# Mutating a minibinder against Bacillus RNA polymerase subunit sigma-70

The target was RNA polymerase subunit sigma-70 from Bacillus.

Target sequence: MIFNSEEDLIIAMKKHDQDALKEVIDQYGKLILYIIHKSLSTPIEKQYVDDCYNDVFTVIWFHIDQFDTEKGNLKSWMIGITKLKALEYKKKVYKENTIDKDVEIDTSVHDRYEIEQEEEIMEIVQDLNKKDRYIFLKRYIDGYSIDDIAKELKVTVDYIYNRISRGKKKIQKLWKGSV

Starting binder: MLLREALDYAKTLSPEQKEKIKEKGEEAPGIPLSKLAEFLREEFGGDEKLVSVAMSQIKIQFPERFRERILRQ

Here is the predicted structure of the unmutated complex.
């Protein structure tokens, strides 16, 4: 173990130390790959698993400066990025492998992936009630810890944990259904 | 090639190869990624594994220069 704590690992990541990137991949790569495989589940989608995996860690590397350790934890932040990238690949595969990919819709006015990613995340969480949606986005997209979310919302840690657990079940259903 | 494998392979690069990769990374903001890959293929004799490692190293060493281009692709 090169790094003594997650704090030291994050500091080294923010300094763009490649040994820190190796350690992040070694610690979280299996979890991230599992999430990608669950999302990219069809034979056609499976062709993109390795590309998605590389993109996830590249995005983490590019945006680690934006991660605030006081507002969230690294694992939750990385899981959020993974789900976003997997959705991008599902959309890409659908467009490339359907007869309707040449039919444009008005929502294509969004030229940047960042805008499209935000809208796609909102679609995924839309079945959650407003409070659960806020908790999920704070936890998985913004990288806030359960403790910090509980403090902000003036609820117990157990409350946040329970809402996240229920929300994961709904989100897991949505990910499987987007095949 | 998975990124983790590329990072391990990067440890075996010669000082000459590392310097060439750094040089191309410093030039990269003005050229498409596909053209950068072609330059690396010419430099490394068509060794696609070495080209893949070099591309990974350029993205990793110059993240601020590539962030917008990758996110837009």
């Amino acid at each position: 173990m090169i790094f003594n704590s997650e704090e030291d690992l994050i500091i080294a990541m923010k300094k763009h130390d490649q040994d820190a990137l190796k350690e992040v991949i070694d610690q979280y790569g299996k979890l991230i790959l599992y999430i990608i495989h669950k999302s990219l589940s069809t034979p056609i989608e499976k062709q993109y698993v390795d590309d998605c995996y590389n993109d996830v860690f590249t995005v983490i590397w590019f945006h680690i400066d934006q991660f605030d350790t006081e507002k969230g934890n690294l694992k939750s932040w990385m899981i959020g990025i993974t789900k976003l990238k997997a959705l991008e690949y599902k959309k890409k595969v659908y467009k490339e492998n359907t007869i309707d990919k040449d039919v444009e819709i008005d929502t294509s006015v969004h030229d940047r992936y960042e805008i499209e990613q935000e809208e796609e995340i909102m679609e995924i969480v839309q079945d959650l009630n407003k409070k659960d949606r806020y908790i999920f986005l704070k936890r998985y997209i913004d990288g806030y810890s359960i403790d910090d979310i509980a403090k902000e919302l003036k609820v117990t840690v157990d409350y946040i944990y329970n809402r996240i657990s229920r929300g994961k079940k709904k989100i897991q259903k949505l990910w499987k259904g987007s095949v | 090639m998975l990124l983790r494998e590329a990072l391990d392979y990067a440890k075996t690069l010669s000082p000459e190869q590392k310097e060439k990769i750094k040089e191309k990374g410093e030039e990269a903001p003005g050229i498409p990624l596909s053209k950068l890959a072609e330059f690396l293929r010419e430099e490394f004799g068509g060794d696609e594994k070495l080209v893949s490692v070099a591309m990974s190293q350029i993205k990793i060493q110059f993240p601020e220069r590539f962030r917008e281009r990758i996110l837009r692709q």

Every structure and outcome here was computed, and none was confirmed by experiment.

## Leucine 3 to isoleucine

When binder leucine 3 was changed to isoleucine, the mutant was predicted to bind about as strongly as the starting design. Leu3 had rested against target Ile25, whereas Ile3 lay against target Asn54 and Phe57, keeping the backbone hydrogen bond to Asn54. One hydrophobic fit apparently replaced another of similar worth, and the starting sequence remained the working design.

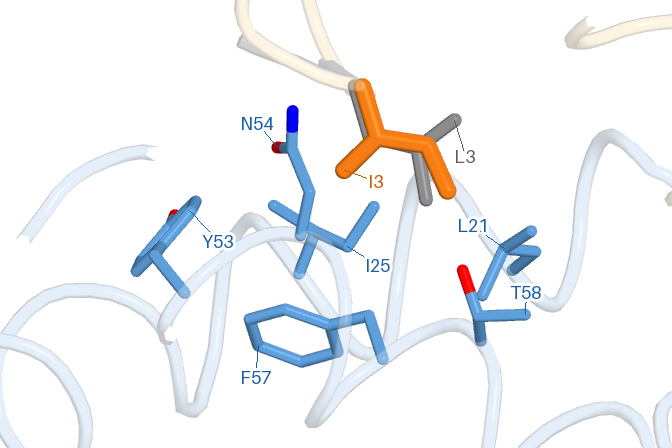
Leucine 3 to isoleucine, with the old side chain in gray, the new one in orange, and target residues including Ile25, Asn54 and Phe57 in blue. In every panel, a dashed line is a polar contact in that particular model; the discussion ignores those that don't recur across predictions.

## Leucine 7 to glutamate, isoleucine 60 to methionine, leucine 71 to isoleucine

Against the working design, these mutations together were predicted to make a far poorer binder, and they were dropped. Binder Leu7 had touched target Leu21 and Lys22, Ile60 had met target Gln18, Leu21 and Trp61, and Leu71 had reached target Val59. The mutant could not be placed reliably on the target. A charge beside hydrophobic Leu21 may have been costly, but no single mutation could be blamed.

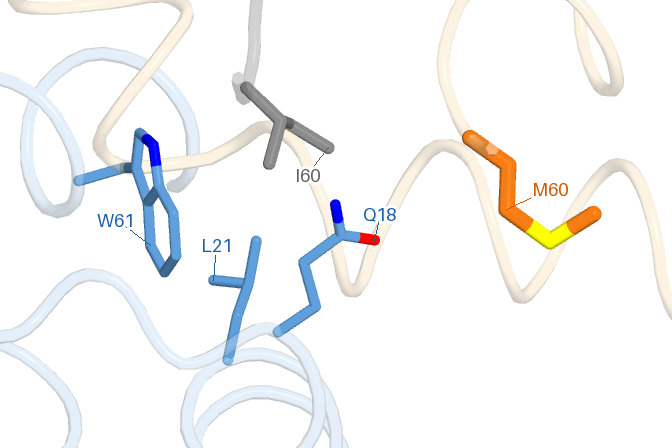
Isoleucine 60 to methionine near target Gln18, Leu21 and Trp61, with the mutant overlaid on the earlier pose.

## Arginine 67 to tryptophan

Predicted binding with tryptophan in place of arginine 67 resembled that of the working design, which was kept. Arg67, in the binder's fifth helix, had lain against target Phe62 and His63 and hydrogen bonded to the Phe62 backbone. Trp67 made no lasting contact, so the arginine's interactions seemed to bring little net benefit.

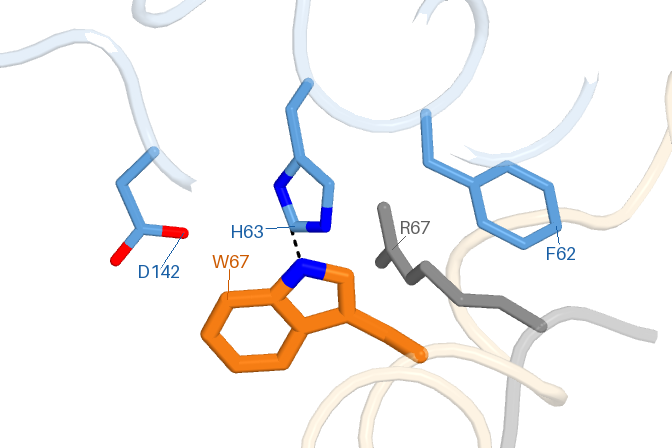
Arginine 67 to tryptophan, with target Phe62, His63 and Asp142.

## Arginine 67 to lysine

With lysine at binder position 67, the mutant was predicted to bind more strongly, and it became the working design. Lys67 still lay against target Phe62 and His63 but lacked arginine's hydrogen bond. Lysine keeps the positive charge on a slimmer chain, which may have fitted these rings more easily, although the contacts alone did not explain the gain.

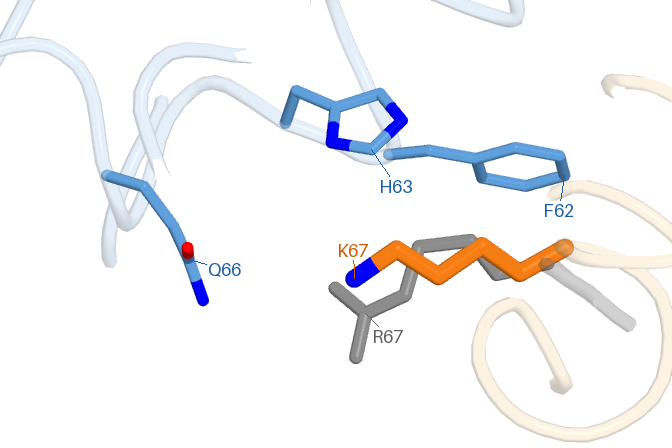
Arginine 67 to lysine, with target Phe62, His63 and Gln66.

## Proline 63 to asparagine, phenylalanine 66 to tryptophan, leucine 71 to isoleucine

This combination was predicted to leave a poorer binder than the working design and was discarded. All three positions lay in the binder's fifth helix. Pro63 had sat against target Phe62, which Asn63 only grazed. Phe66 had brushed the same ring and Leu71 had met target Val59 and His63, but neither replacement held a contact. The binder also shifted, plausibly because this helix had lost its nonpolar footing.

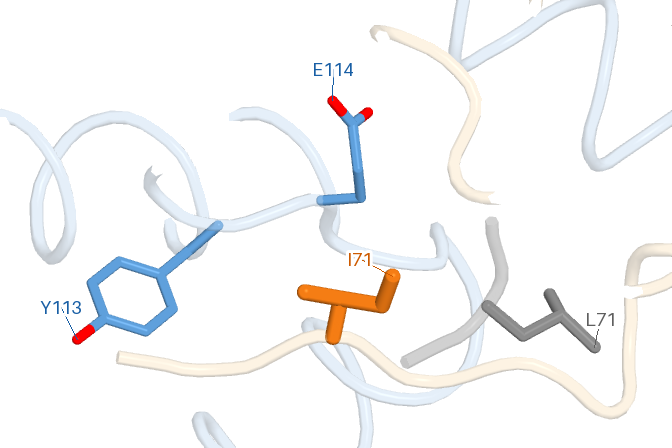
Leucine 71 to isoleucine, with target Tyr113 and Glu114 and the old binder overlaid on the new pose.

## Leucine 7 to phenylalanine

Modelled binding with phenylalanine in place of leucine 7 trailed far behind that of the working design, so the leucine stayed. From the binder's first helix, Leu7 had nestled against target Leu21 and Lys22, whereas the mutant found no dependable pose. Both residues are hydrophobic, which suggested that the larger, rigid ring did not fit.

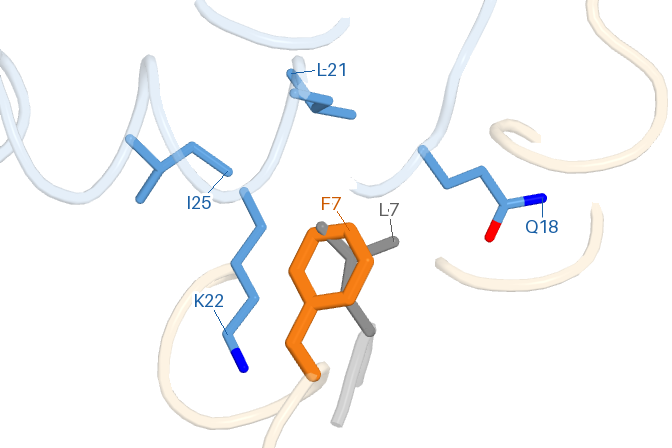
Leucine 7 to phenylalanine, with target Gln18, Leu21, Lys22 and Ile25.

## Isoleucine 60 to leucine

The isoleucine 60 to leucine mutant was predicted to bind more strongly and became the working design. In the binder's fourth helix, Leu60 met target Gln18, Leu21 and Trp61 just as Ile60 had, and kept the backbone hydrogen bond to Trp61. Leucine branches farther from the backbone and suits helices better, so a subtler fit may have been responsible. The gain came even though binder Glu64 now lay near the like-charged target Asp65.

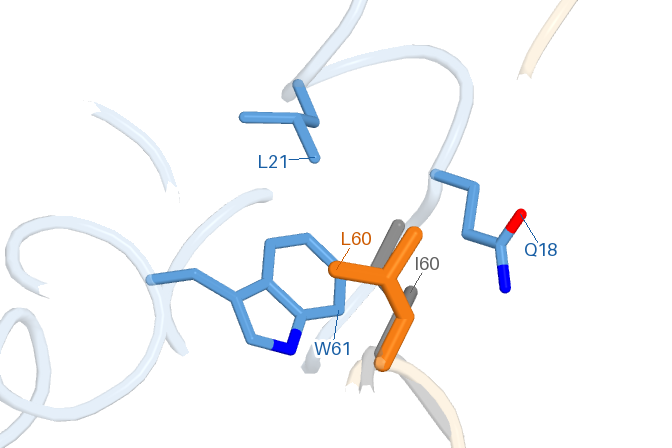
Isoleucine 60 to leucine among target Gln18, Leu21 and Trp61, with the old binder overlaid on the new pose.

## Lysine 11 to alanine, lysine 18 to arginine, alanine 28 to serine

These mutations were predicted to leave binding essentially unchanged and were not kept. Ala11 removed a positive charge that had sat near target Lys22, but relieving that repulsion brought no evident benefit in this combination. Binder positions 18 and 28 had no persistent target contact before or after.

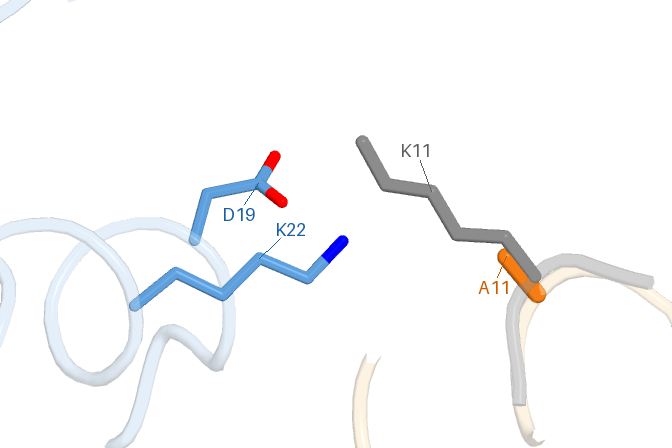
Lysine 11 to alanine, with target Asp19 and Lys22.

## Phenylalanine 66 to tyrosine

Predicted binding by the phenylalanine 66 to tyrosine mutant resembled that of the working design, which stood. Either ring only skimmed target Phe62, so the added hydroxyl probably had little to act on. Binder Glu64 no longer sat close to target Asp65, without apparent benefit.

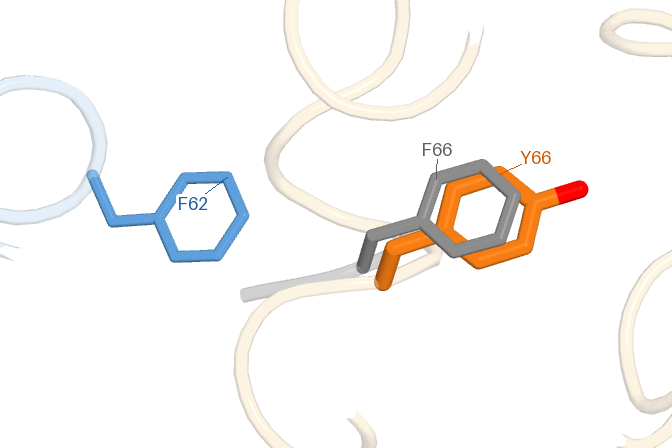
Phenylalanine 66 to tyrosine beside target Phe62.

## Methionine 1 to tyrosine, glutamine 57 to leucine, proline 63 to phenylalanine

This mutant was predicted to bind far less strongly than the working design and was set aside. The binder's Met1 backbone had hydrogen bonded to target Asn54, Gln57 had hydrogen bonded to target Gln18, and Pro63 had fitted against target His16 and Phe62. No trustworthy pose remained. Leucine cannot make glutamine's side-chain hydrogen bond, and phenylalanine is much bulkier than proline, but these possible causes could not be separated.

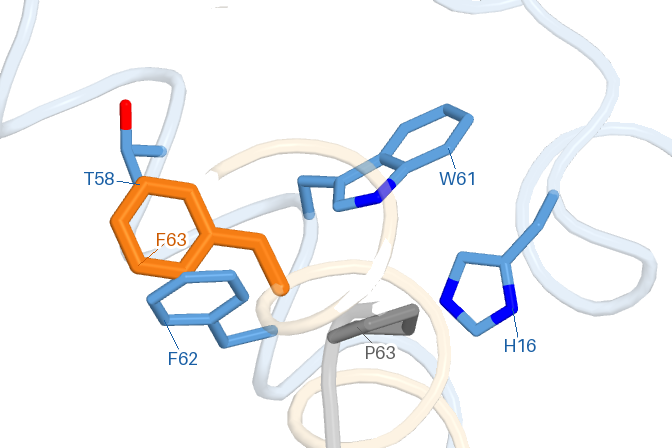
Proline 63 to phenylalanine near target His16, Trp61 and Phe62, with the mutant overlaid on the earlier pose.

## Alanine 28 to serine

On its own, alanine 28 to serine was predicted to leave the binder much as it was, and it was not adopted. Neither residue in this binder loop engaged the target. Binder Glu64 again lost its proximity to target Asp65, further suggesting that this repulsion mattered little.

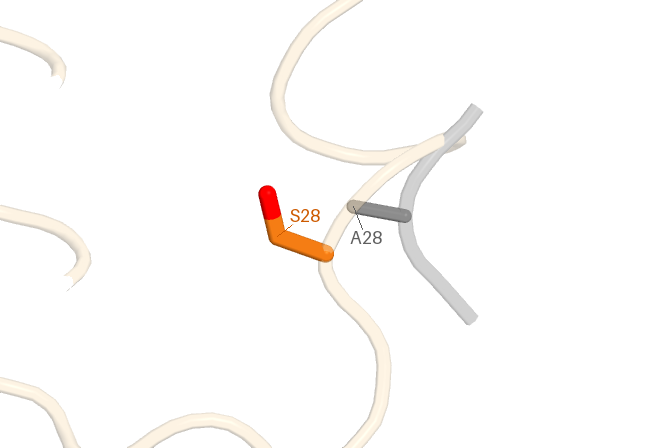
Alanine 28 to serine, with no target residue near enough to draw.

## Leucine 2 to alanine

Computed binding by the leucine 2 to alanine mutant trailed that of the working design, so Leu2 stayed. In the binder's opening loop, it had lain against target Asp50 and Tyr53, while Ala2 merely brushed target Asn54. A methyl group was probably too short to cover the tyrosine ring.

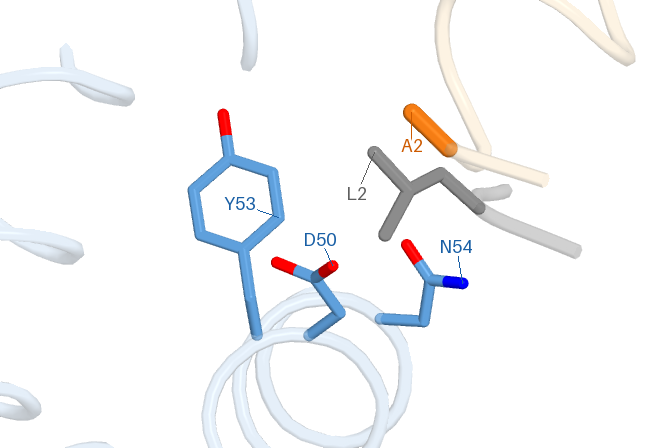
Leucine 2 to alanine, with target Asp50, Tyr53 and Asn54.

## Lysine 67 to tryptophan

The lysine 67 to tryptophan mutant was predicted to bind less strongly than the working design and was dropped. Binder Lys67 had rested on target Phe62 and His63; Trp67 held neither, and the binder moved. This agreed with the earlier comparisons, in which tryptophan only matched arginine and lysine surpassed it.

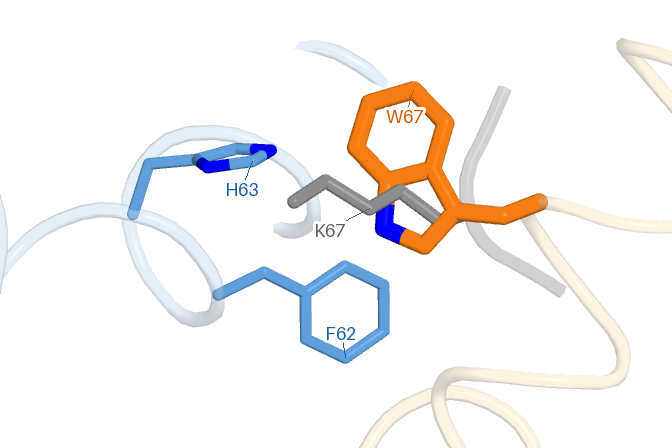
Lysine 67 to tryptophan near target Phe62 and His63, with the old binder overlaid on the new pose.

## Phenylalanine 39 to glutamine, serine 52 to glutamate, isoleucine 70 to tryptophan

Together these mutations were predicted to make a better binder, and all were carried into the working design. Binder positions 39 and 52 had no sustained target contact in either form. Ile70 had by then been making a backbone hydrogen bond to target Lys85, whereas Trp70 lay against target Phe62. The pose changed, bringing binder Leu71 onto Phe62 and letting binder Lys59 touch and hydrogen bond to target Thr58. Better burial of Phe62 was a plausible cause, but the tryptophan was never tested alone.

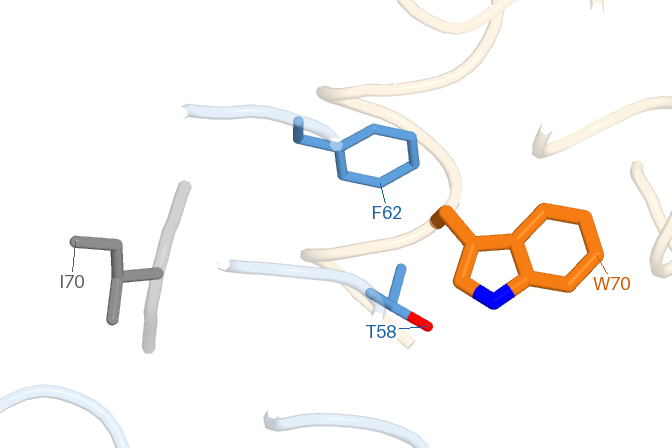
Isoleucine 70 to tryptophan near target Thr58 and Phe62, with the old binder overlaid on the new pose.

## Lysine 11 to alanine

Predicted binding with lysine 11 to alanine alone resembled that of the working design, which was retained. Binder Lys11 now formed a salt bridge with target Asp19 while also lying near target Lys22. Alanine gave up both the attraction and the repulsion, and a salt bridge from binder Asp8 to target Lys22 disappeared too. These effects may have roughly cancelled.

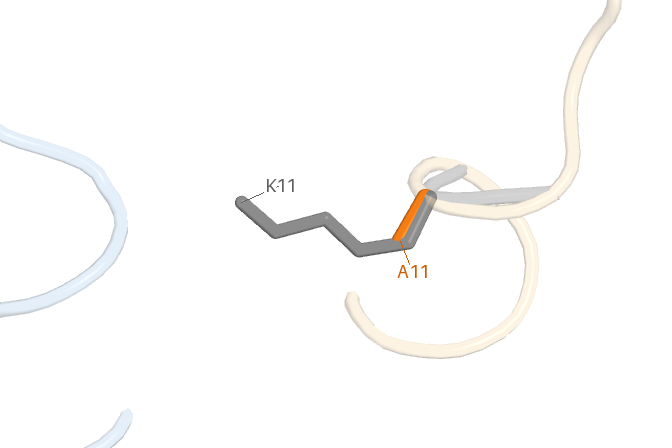
Lysine 11 to alanine, with the old binder overlaid on the new pose and no target residue near enough to draw.

## Leucine 60 to phenylalanine

The leucine 60 to phenylalanine mutant was predicted to bind far less strongly, so the leucine was kept. Binder Phe60 still met target Leu21 and Trp61, with the backbone hydrogen bond intact, but lost target Gln18. Binder Leu7 also lost Gln18, and the salt bridge from binder Asp8 to target Lys22 broke. The ring was probably too large, disturbing the neighbouring first helix.

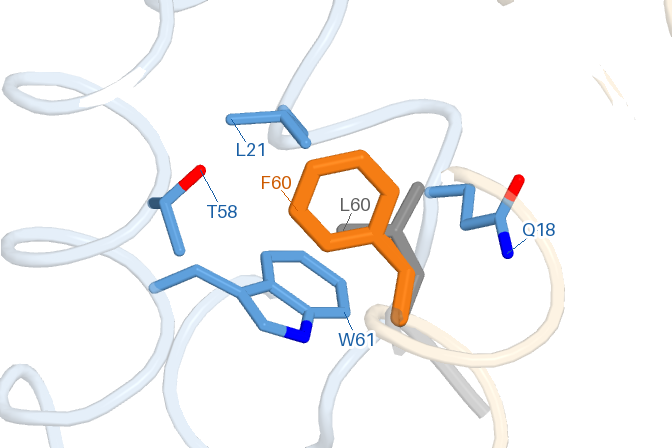
Leucine 60 to phenylalanine, with target Gln18, Leu21, Thr58 and Trp61.

## Arginine 4 to phenylalanine

Against the working design, arginine 4 to phenylalanine was predicted to give a poorer binder and was not kept. Both side chains reached from the binder's first helix to target Lys22 and Ile25, but only arginine could form the salt bridge with target Asp26. That pairing seemed worth more than escaping the like charge of Lys22.

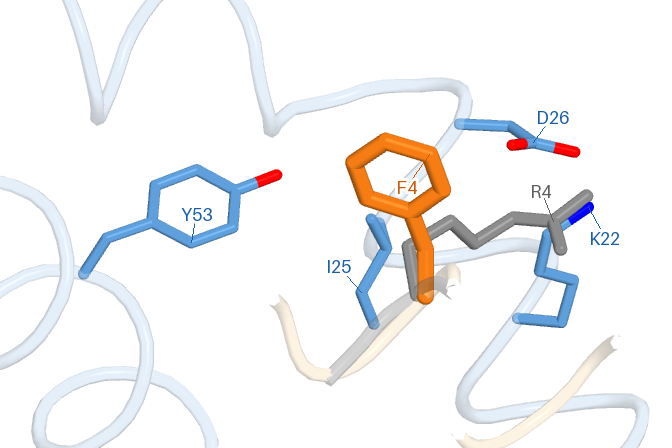
Arginine 4 to phenylalanine, with target Lys22, Ile25, Asp26 and Tyr53.

## Lysine 11 to alanine, alanine 37 to lysine, phenylalanine 66 to tyrosine

Predicted binding by this mutant surpassed that of the working design, which it replaced. The contacts did not explain why. Ala11 lost the charge interactions with target Asp19 and Lys22, binder Asp8 lost its salt bridge, and Tyr66 lost the faint touch on target Phe62. Position 37, in the binder's third helix, had no stable target contact either way. Ala11 and Tyr66 had each been neutral alone, but Lys37 was never isolated, so the credit belonged to the combination.

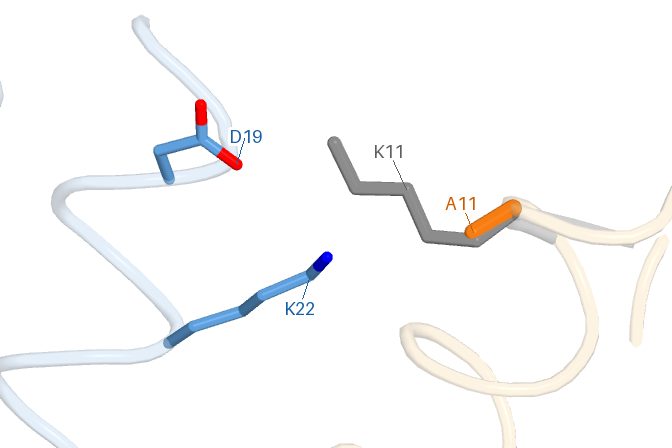
Lysine 11 to alanine, with target Asp19 and Lys22.

## The resulting design

That mutant was the best overall, with a confidently modelled interface and far stronger predicted binding than the start. It carried the new residues Ala11, Lys37, Gln39, Glu52, Leu60, Tyr66, Lys67 and Trp70.

Final binder: MLLREALDYAATLSPEQKEKIKEKGEEAPGIPLSKLKEQLREEFGGDEKLVEVAMSQIKLQFPERYKERWLRQ

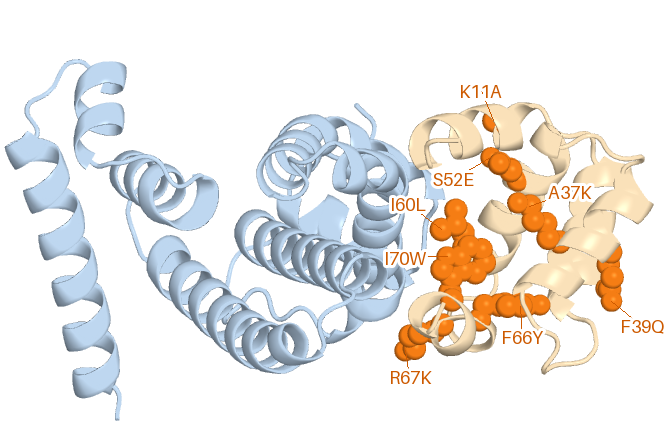
The final complex, with the target in pale blue, the binder in pale orange, and side chains that differ from the start as orange spheres.

## What this target wants from a binder

The predictions favored medium-sized aliphatic side chains around target Gln18 and Leu21. Leucine suited binder positions 7 and 60, and phenylalanine at either was very costly. Near the binder's amino terminus, they favored leucine over alanine at position 2 against target Tyr53, leucine or isoleucine at 3, and arginine at 4 to pair with target Asp26.

Target Phe62 formed the other main patch, covered by binder Lys59, Pro63, Lys67, Trp70 and Leu71. Lysine was preferred to arginine or tryptophan at 67, while support for Trp70, and for keeping Pro63 and Leu71, came only from combined mutations. The same caution applied to binder Gln57 and its hydrogen bond to target Gln18. Backbone hydrogen bonds to target Asn54 and Trp61 persisted from the starting design to the final one.

Single changes at binder positions 11, 28 and 66 made little predicted difference, and removing like-charge neighbours was no dependable route to improvement. The predictions argued chiefly against crowding the leucine sites with rings, trimming Leu2, or giving up the salt bridge to target Asp26.